# Designing a minibinder for a Pseudomonadota peptidase C14 caspase domain-containing protein

Target sequence: MAVKAVFVGIDRYLDPAIPELSGARRDAMALWALFTDTIEGLAARRLVDEEATHSQVSDAILGTLEDAQADELIVIIFAGHGSPDGRLLLSDTDATDLGNHQNLRGQSAAGMLERLL

Starting binder: MSIPEKVIEEAIEWIKERLKDSGKIKYRLRIRKLKFGKKSVIIIPIEYPFGPYFEENEVEIIN

Computed backbone of the complex, before any changes:
Amino acid sequence: MAVKAVFVGIDRYLDPAIPELSGARRDAMALWALFTDTIEGLAARRLVDEEATHSQVSDAILGTLEDAQADELIVIIFAGHGSPDGRLLLSDTDATDLGNHQNLRGQSAAGMLERLL
Amino acid sequence: MSIPEKVIEEAIEWIKERLKDSGKIKYRLRIRKLKFGKKSVIIIPIEYPFGPYFEENEVEIIN
């Protein structure tokens, strides 16, 4: 069974209202290294800090879903800020927009991916 | 258990051990296992709080 993966690690955010982290990027990189070293032929995308914008993360996830075969396992690993309502903050997230979110209760992977975005 | 499943379990245990040492920092690890058509998706989010609402560390797996 083949695996495709996306790794996102964000310490530094564009919006200064979002505090810098000190270990999220490193955790994503460590997990990327673990998967790369232990899963032969892993196809992975990795986005850290300023690379991890909404558009770039969306493209990476959607591209990975599109590239995957029907039986493949897709792993999405994120390290960074999370809001109380379960949204994952990306490098270009605007802190004022965090109050404006979609209700994705009990939904599919597409609903979870929209929450990431 | 297949090799990819073993690696994912190792990753989860690594994260749990890593986060035990965080001490003062609150975090969430809410792993989601999903289907997208016939494709299996696992989302492993290590979340550090933005805002005041993380009262306790939280680890769960949601199927």

All structures and binding outcomes here are computed predictions, with no affinity measurements behind them.

## Step 1: R18L, V41I, F50H

Binder R18, in the helix, forms a salt bridge with target D27 near the like-charged R26. Binder V41, in strand 2, touches target I74, and loop residue F50 nestles among target I18, P19, H81, L89, A95 and L98.

The variant ranks lower than the start. The pose shifts, L18 lies against target D27 and L31, and I41 adds target L65 and M112, but H50 keeps only P19. Losing the salt bridge or the hydrophobic packing could be responsible.

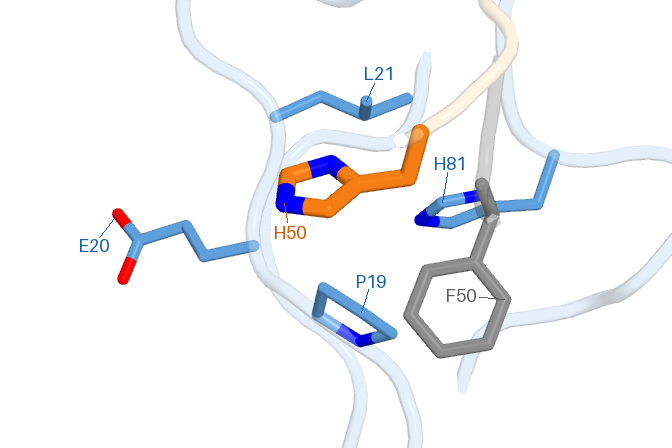
F50H near target P19, L21 and H81, with the old binder overlaid on the new pose (old side chain gray, new orange, target blue). These views use one predicted model apiece and draw its polar contacts as dashes; the text goes by what most predictions agree on, which may be fewer bonds.

## Step 2: P4L, A11G, R30N

In the binder's helix, P4 meets target V3 and A11 meets F35. R30, in strand 1, grazes target G86.

Computed binding goes down. L4 moves to target L73, G11 hardly reaches the target, and N30 has no lasting partner. Binder W14 also loses target L31, so glycine may be loosening the helix.

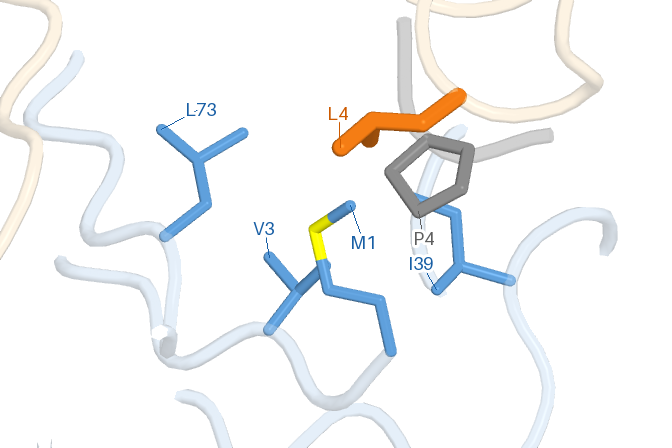
P4L with target M1, V3, I39 and L73.

## Step 3: F50W

Binder F50 fills the largely hydrophobic site around target I18 and L98 and forms a backbone hydrogen bond with G82.

Predicted binding is about unchanged. W50 keeps that bond and covers target A17, I18, P19 and L98, but gives up H81, L89 and A95. The larger ring apparently trades one set of contacts for a comparable one.

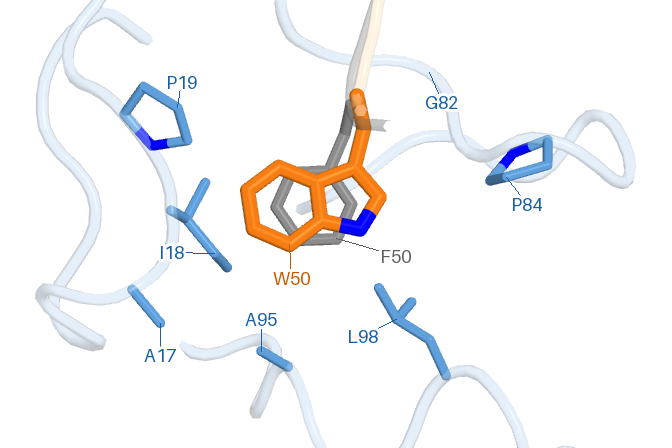
F50W among target A17, I18, P19 and L98.

## Step 4: R28L, I44Y, I46L

Binder R28, in strand 1, hydrogen-bonds to the backbone of target S83. In strand 2, I44 and I46 pair with the target's backbone from I76 to G80, their side chains resting on I77 and A79.

This variant ranks far lower. It has no reliable modelled pose, so contacts cannot explain the result. Replacing two β-branched residues might weaken the strand pairing.

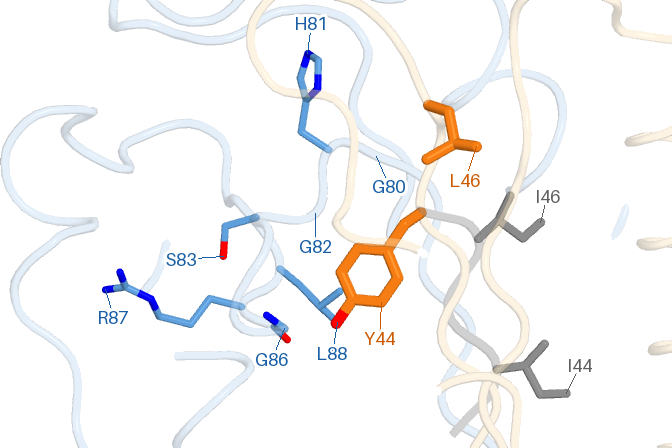
I44Y and I46L near target G80, H81 and L88, with the variant overlaid on the earlier pose.

## Step 5: A11L, K39E, P49F

Binder A11 faces target F35. In strand 2, K39 hydrogen-bonds to the backbone of target L65 and A68, and P49 makes a backbone hydrogen bond to H81.

The edits are predicted to impair binding severely. L11 switches to target L31, F49 lies on G82 and S83, and E39 loses the hydrogen bonds. Glutamate cannot donate to backbone carbonyls as lysine can, and leucine may also crowd the helix.

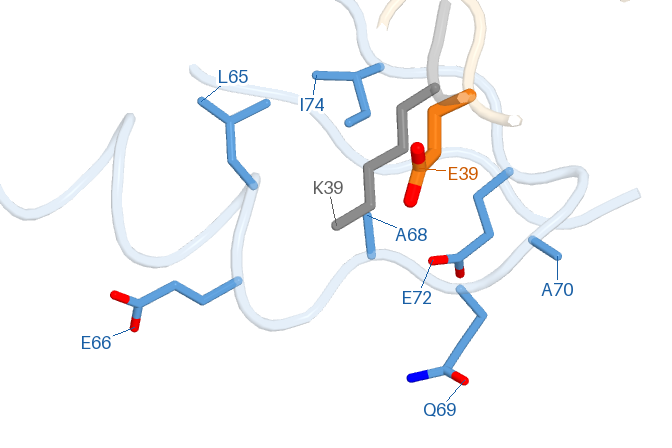
K39E with target L65, A68 and I74.

## Step 6: V41I, I42V, P45L

All three sit in the binder's strand 2, where V41 touches target I74, I42 touches L73 and P45 touches L88.

The variant ranks higher and becomes the running best. I41 and L45 keep their partners, while V42 loses target L73 but preserves the backbone pairing. Binder R30 gains a hydrogen bond to the backbone of target G86. Removing a proline may make the strand more regular, though no edit is tested alone.

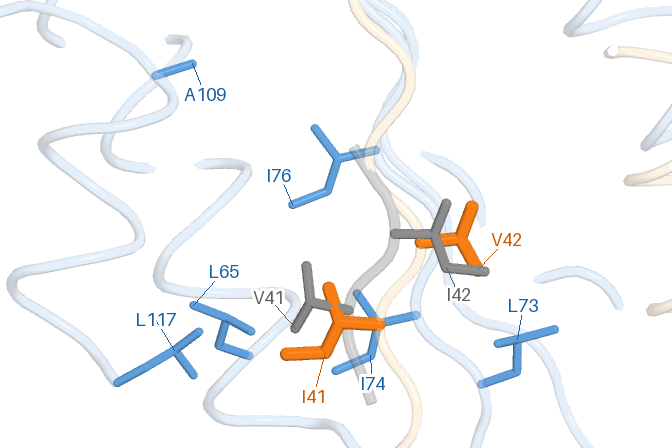
I42V and V41I beside target L73, I74 and I76.

## Step 7: S40K

Binder S40, in strand 2, pairs through its backbone with target E72 and I74.

Computed binding holds roughly level, and the edit is not kept. K40 makes the same bonds, suggesting that the backbone matters more here than the side chain.

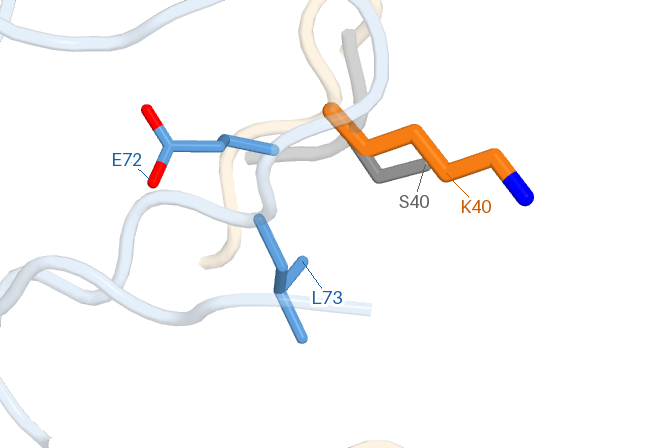
S40K beside target E72 and L73.

## Step 8: P49I

Binder P49 ends strand 2, with its backbone hydrogen bond to target H81.

This design is expected to be a stronger binder and takes over as the running best. I49 gives up that bond but rests against target P84, whose backbone now also accepts a hydrogen bond from binder R28. Nonpolar contact with the proline ring plausibly helps seat this target loop.

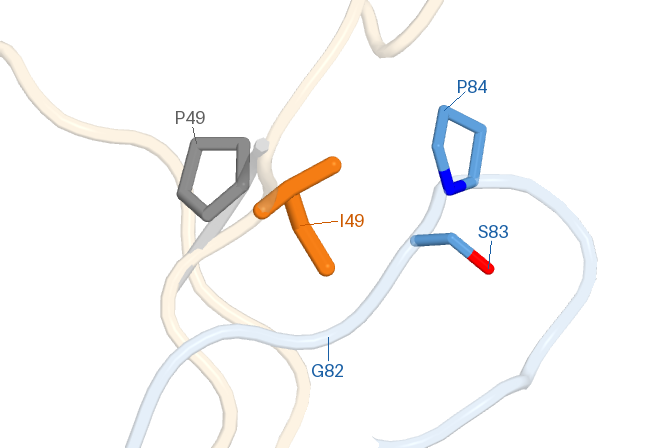
P49I with target G82, S83 and P84.

## Step 9: F54I

Binder loop residue F54 leans on target P84.

The variant ranks alongside the running best and is set aside. I54 makes the same contact, so an aromatic ring seems unnecessary here.

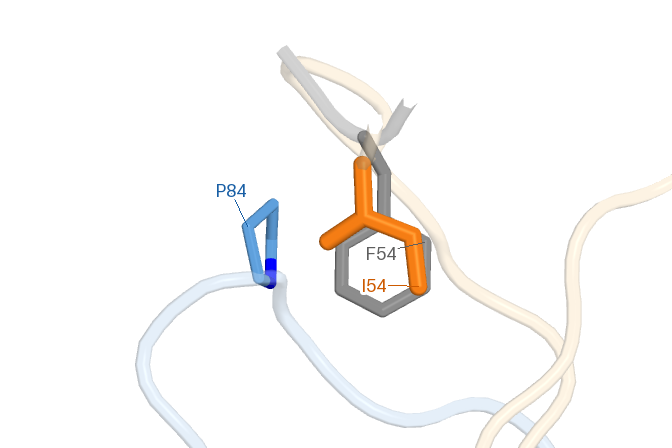
F54I beside target P84.

## Step 10: E10F, R28I, L34F

Binder E10, in the helix, brushes target L34. In strand 1, binder L34 brushes target L116, and R28 bonds to the backbone of target S83 and P84.

Computed binding drops sharply. F10 settles on target L34, but I28 and F34 find no stable partners, and binder R30 loses target G86. The vanished arginine hydrogen bonds are a likely cost.

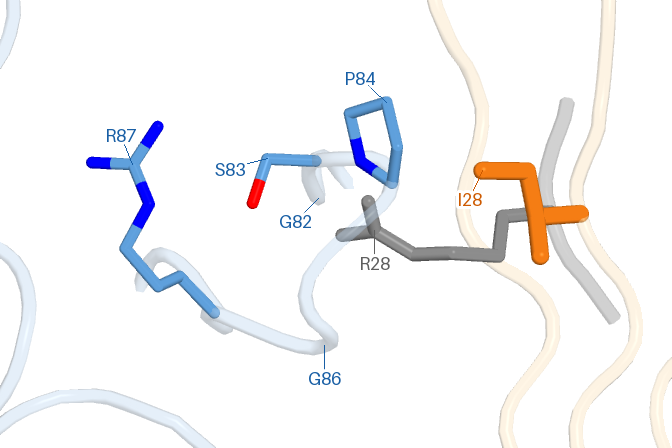
R28I near target S83, P84 and G86.

## Step 11: R30Q, K39R, I46M

Binder R30 bonds to the backbone of target G86, and K39 to that of L65 and A68. Binder I46 covers target A79.

A much weaker binder is predicted. R39 retains lysine's bonds and M46 additionally reaches target D27, but Q30 disengages and binder R28 loses both S83 and P84. Strand 1's release from this target loop may outweigh the added contacts.

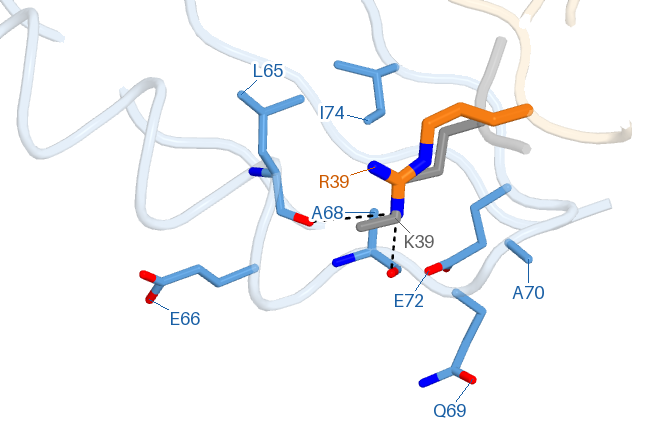
K39R with target L65, A68, A70 and I74.

## Step 12: S2D, F50V, F54Y

These are binder loop positions: S2 skims target M1, F50 fills the I18–L98 site, and F54 touches target P84.

The variant ranks below the running best. D2 changes little and Y54 adds a hydrogen bond to target P84, but V50 retains only H81 and the G82 backbone bond. Valine is probably too short for the site.

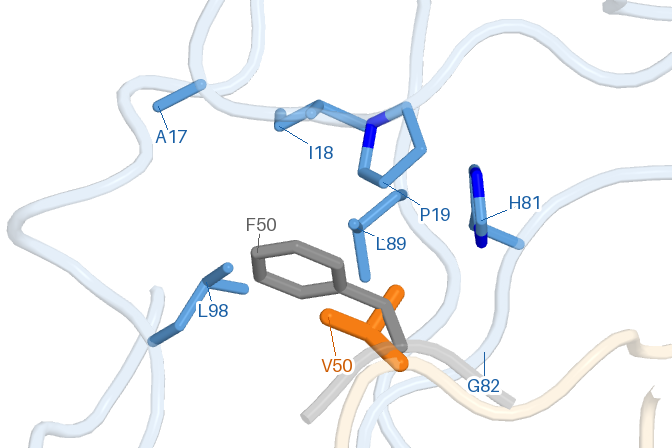
F50V with target I18, P19, H81 and L98.

## Step 13: I15L

Binder I15, in the helix, rests against target L31.

The edit is predicted to impair binding greatly. L15 still touches target L31, but binder W14 loses D27 and A30, and binder R28 loses S83. Different branching may displace the neighbouring tryptophan, although the contacts do not fully explain so large an effect.

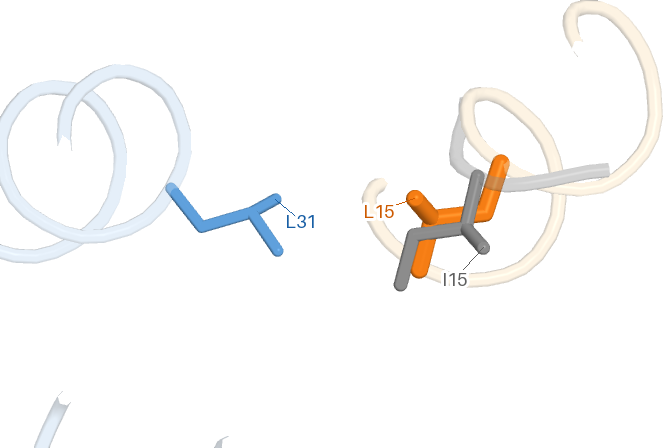
I15L beside target L31.

## Step 14: W14Q

Binder W14 spans D27, A30 and L31 on the target's helix.

Computed binding falls steeply. Q14 merely grazes target L34, and binder R28 and I49 both lose target P84. The broad indole ring appears to be an anchor that a smaller, polar side chain cannot replace.

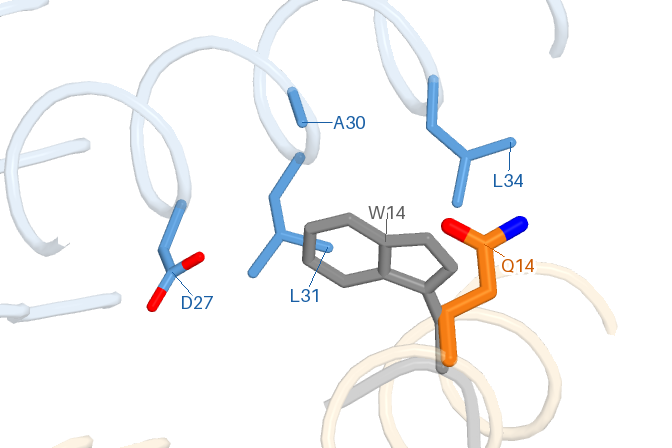
W14Q with target D27, A30, L31 and L34.

## Step 15: S2D, F50Y, P52L

In the binder's loops, S2 and P52 lightly touch target M1 and P84, respectively, while F50 occupies its hydrophobic site.

The result is expected to be a weaker binder. D2 remains marginal, L52 has no regular partner, and Y50 keeps only target P19 and H81, losing the G82 bond too. Its hydroxyl may fit poorly among the site's leucines.

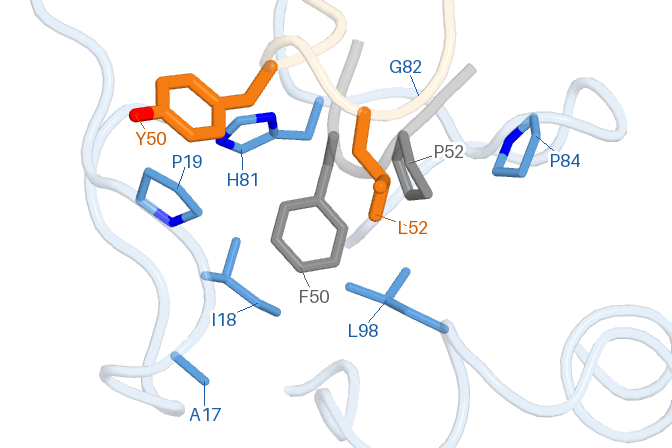
F50Y and P52L near target P19, H81 and P84.

## Step 16: V7R, R28Y, F50M

Binder V7, in the helix, sits against target L34, F35 and I39. Binder R28 holds the backbone of target S83 and P84, and F50 fills the I18–L98 site.

This combination ranks far lower. R7 bonds to the backbone of target T38 but leaves L34 and F35, Y28 disengages, and M50 touches only H81. The losses in these separate regions probably add up.

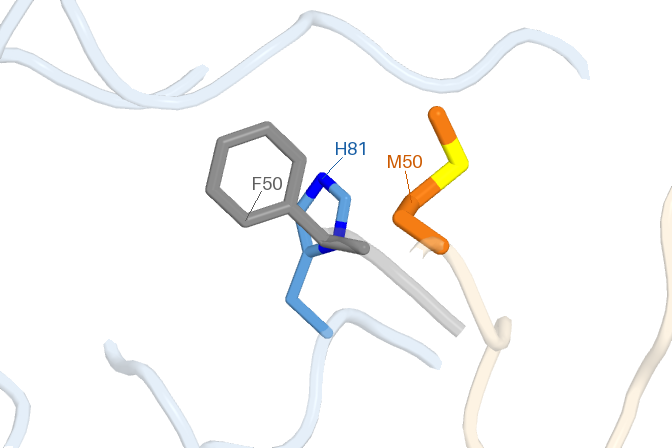
F50M beside target H81, with the old binder overlaid on the new pose.

## Step 17: Y53E

Binder Y53, in a loop, makes no persistent contact with the target.

Predicted binding stays about the same, and the edit is dropped. E53 also stays clear of the target, which likely explains why the charge is tolerated.

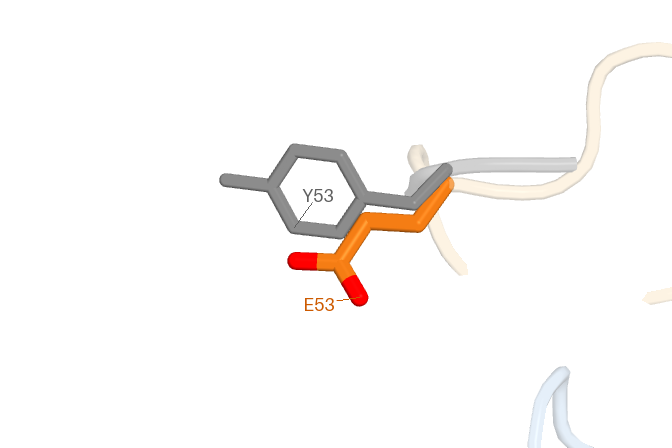
Y53E, with no target residue close enough to draw.

## Step 18: I8L, E47D, I49V

Binder I8, in the helix, contacts target F35, L73 and V75. In strand 2, E47 touches target G82 and L88, and I49 touches P84.

The edits are predicted to impair binding. D47 and V49 keep their partners, whereas L8 retains only target V75. Poorer helix packing is a plausible cause, though the two shortened side chains may contribute.

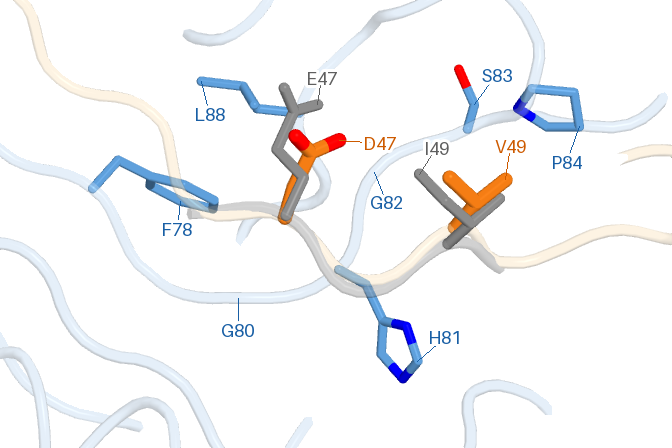
E47D and I49V with target G82, P84 and L88.

## The best design

The step 8 design ranks highest, carrying V41I, I42V, P45L and P49I, and its interface is modelled with confidence.

Final binder: MSIPEKVIEEAIEWIKERLKDSGKIKYRLRIRKLKFGKKSIVIILIEYIFGPYFEENEVEIIN

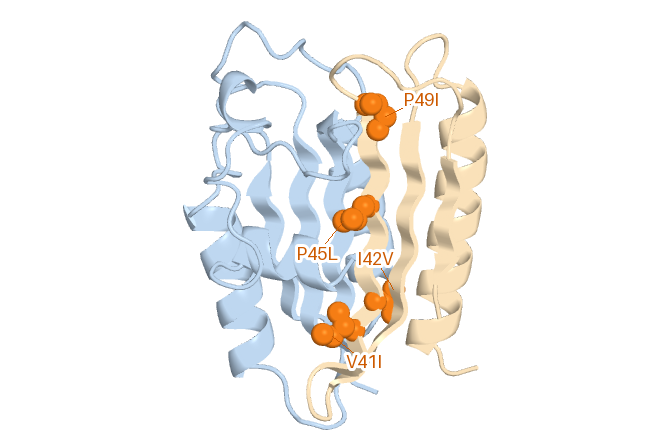
The final complex, with the target pale blue, the binder pale orange and the changed side chains as orange spheres.

## What this target wants

The predictions favor a binder strand that pairs with the target's backbone from I74 to G82. The best version has β-branched residues at binder positions 41–44 and 46, leucine at 45, and isoleucine at 49 against target P84.

On the binder's helix, they favor hydrophobic V7 and I8 and a small A11 against target F35, with W14 and I15 over target L31. Both W14Q and the seemingly conservative I15L are very costly on their own.

Binder position 50 appears to need a large, hydrophobic aromatic, either phenylalanine or tryptophan. Variants with histidine, valine, tyrosine or methionine there all rank lower, though each carries other edits.

With the same caveat, the predictions favor keeping binder R28, R30 and K39 as donors to the target's backbone, and R18 opposite target D27. They argue against a nonpolar or aromatic residue at 28 and an acid at 39. Binder positions 40, 53 and 54 tolerate the single edits tried, without predicted gain.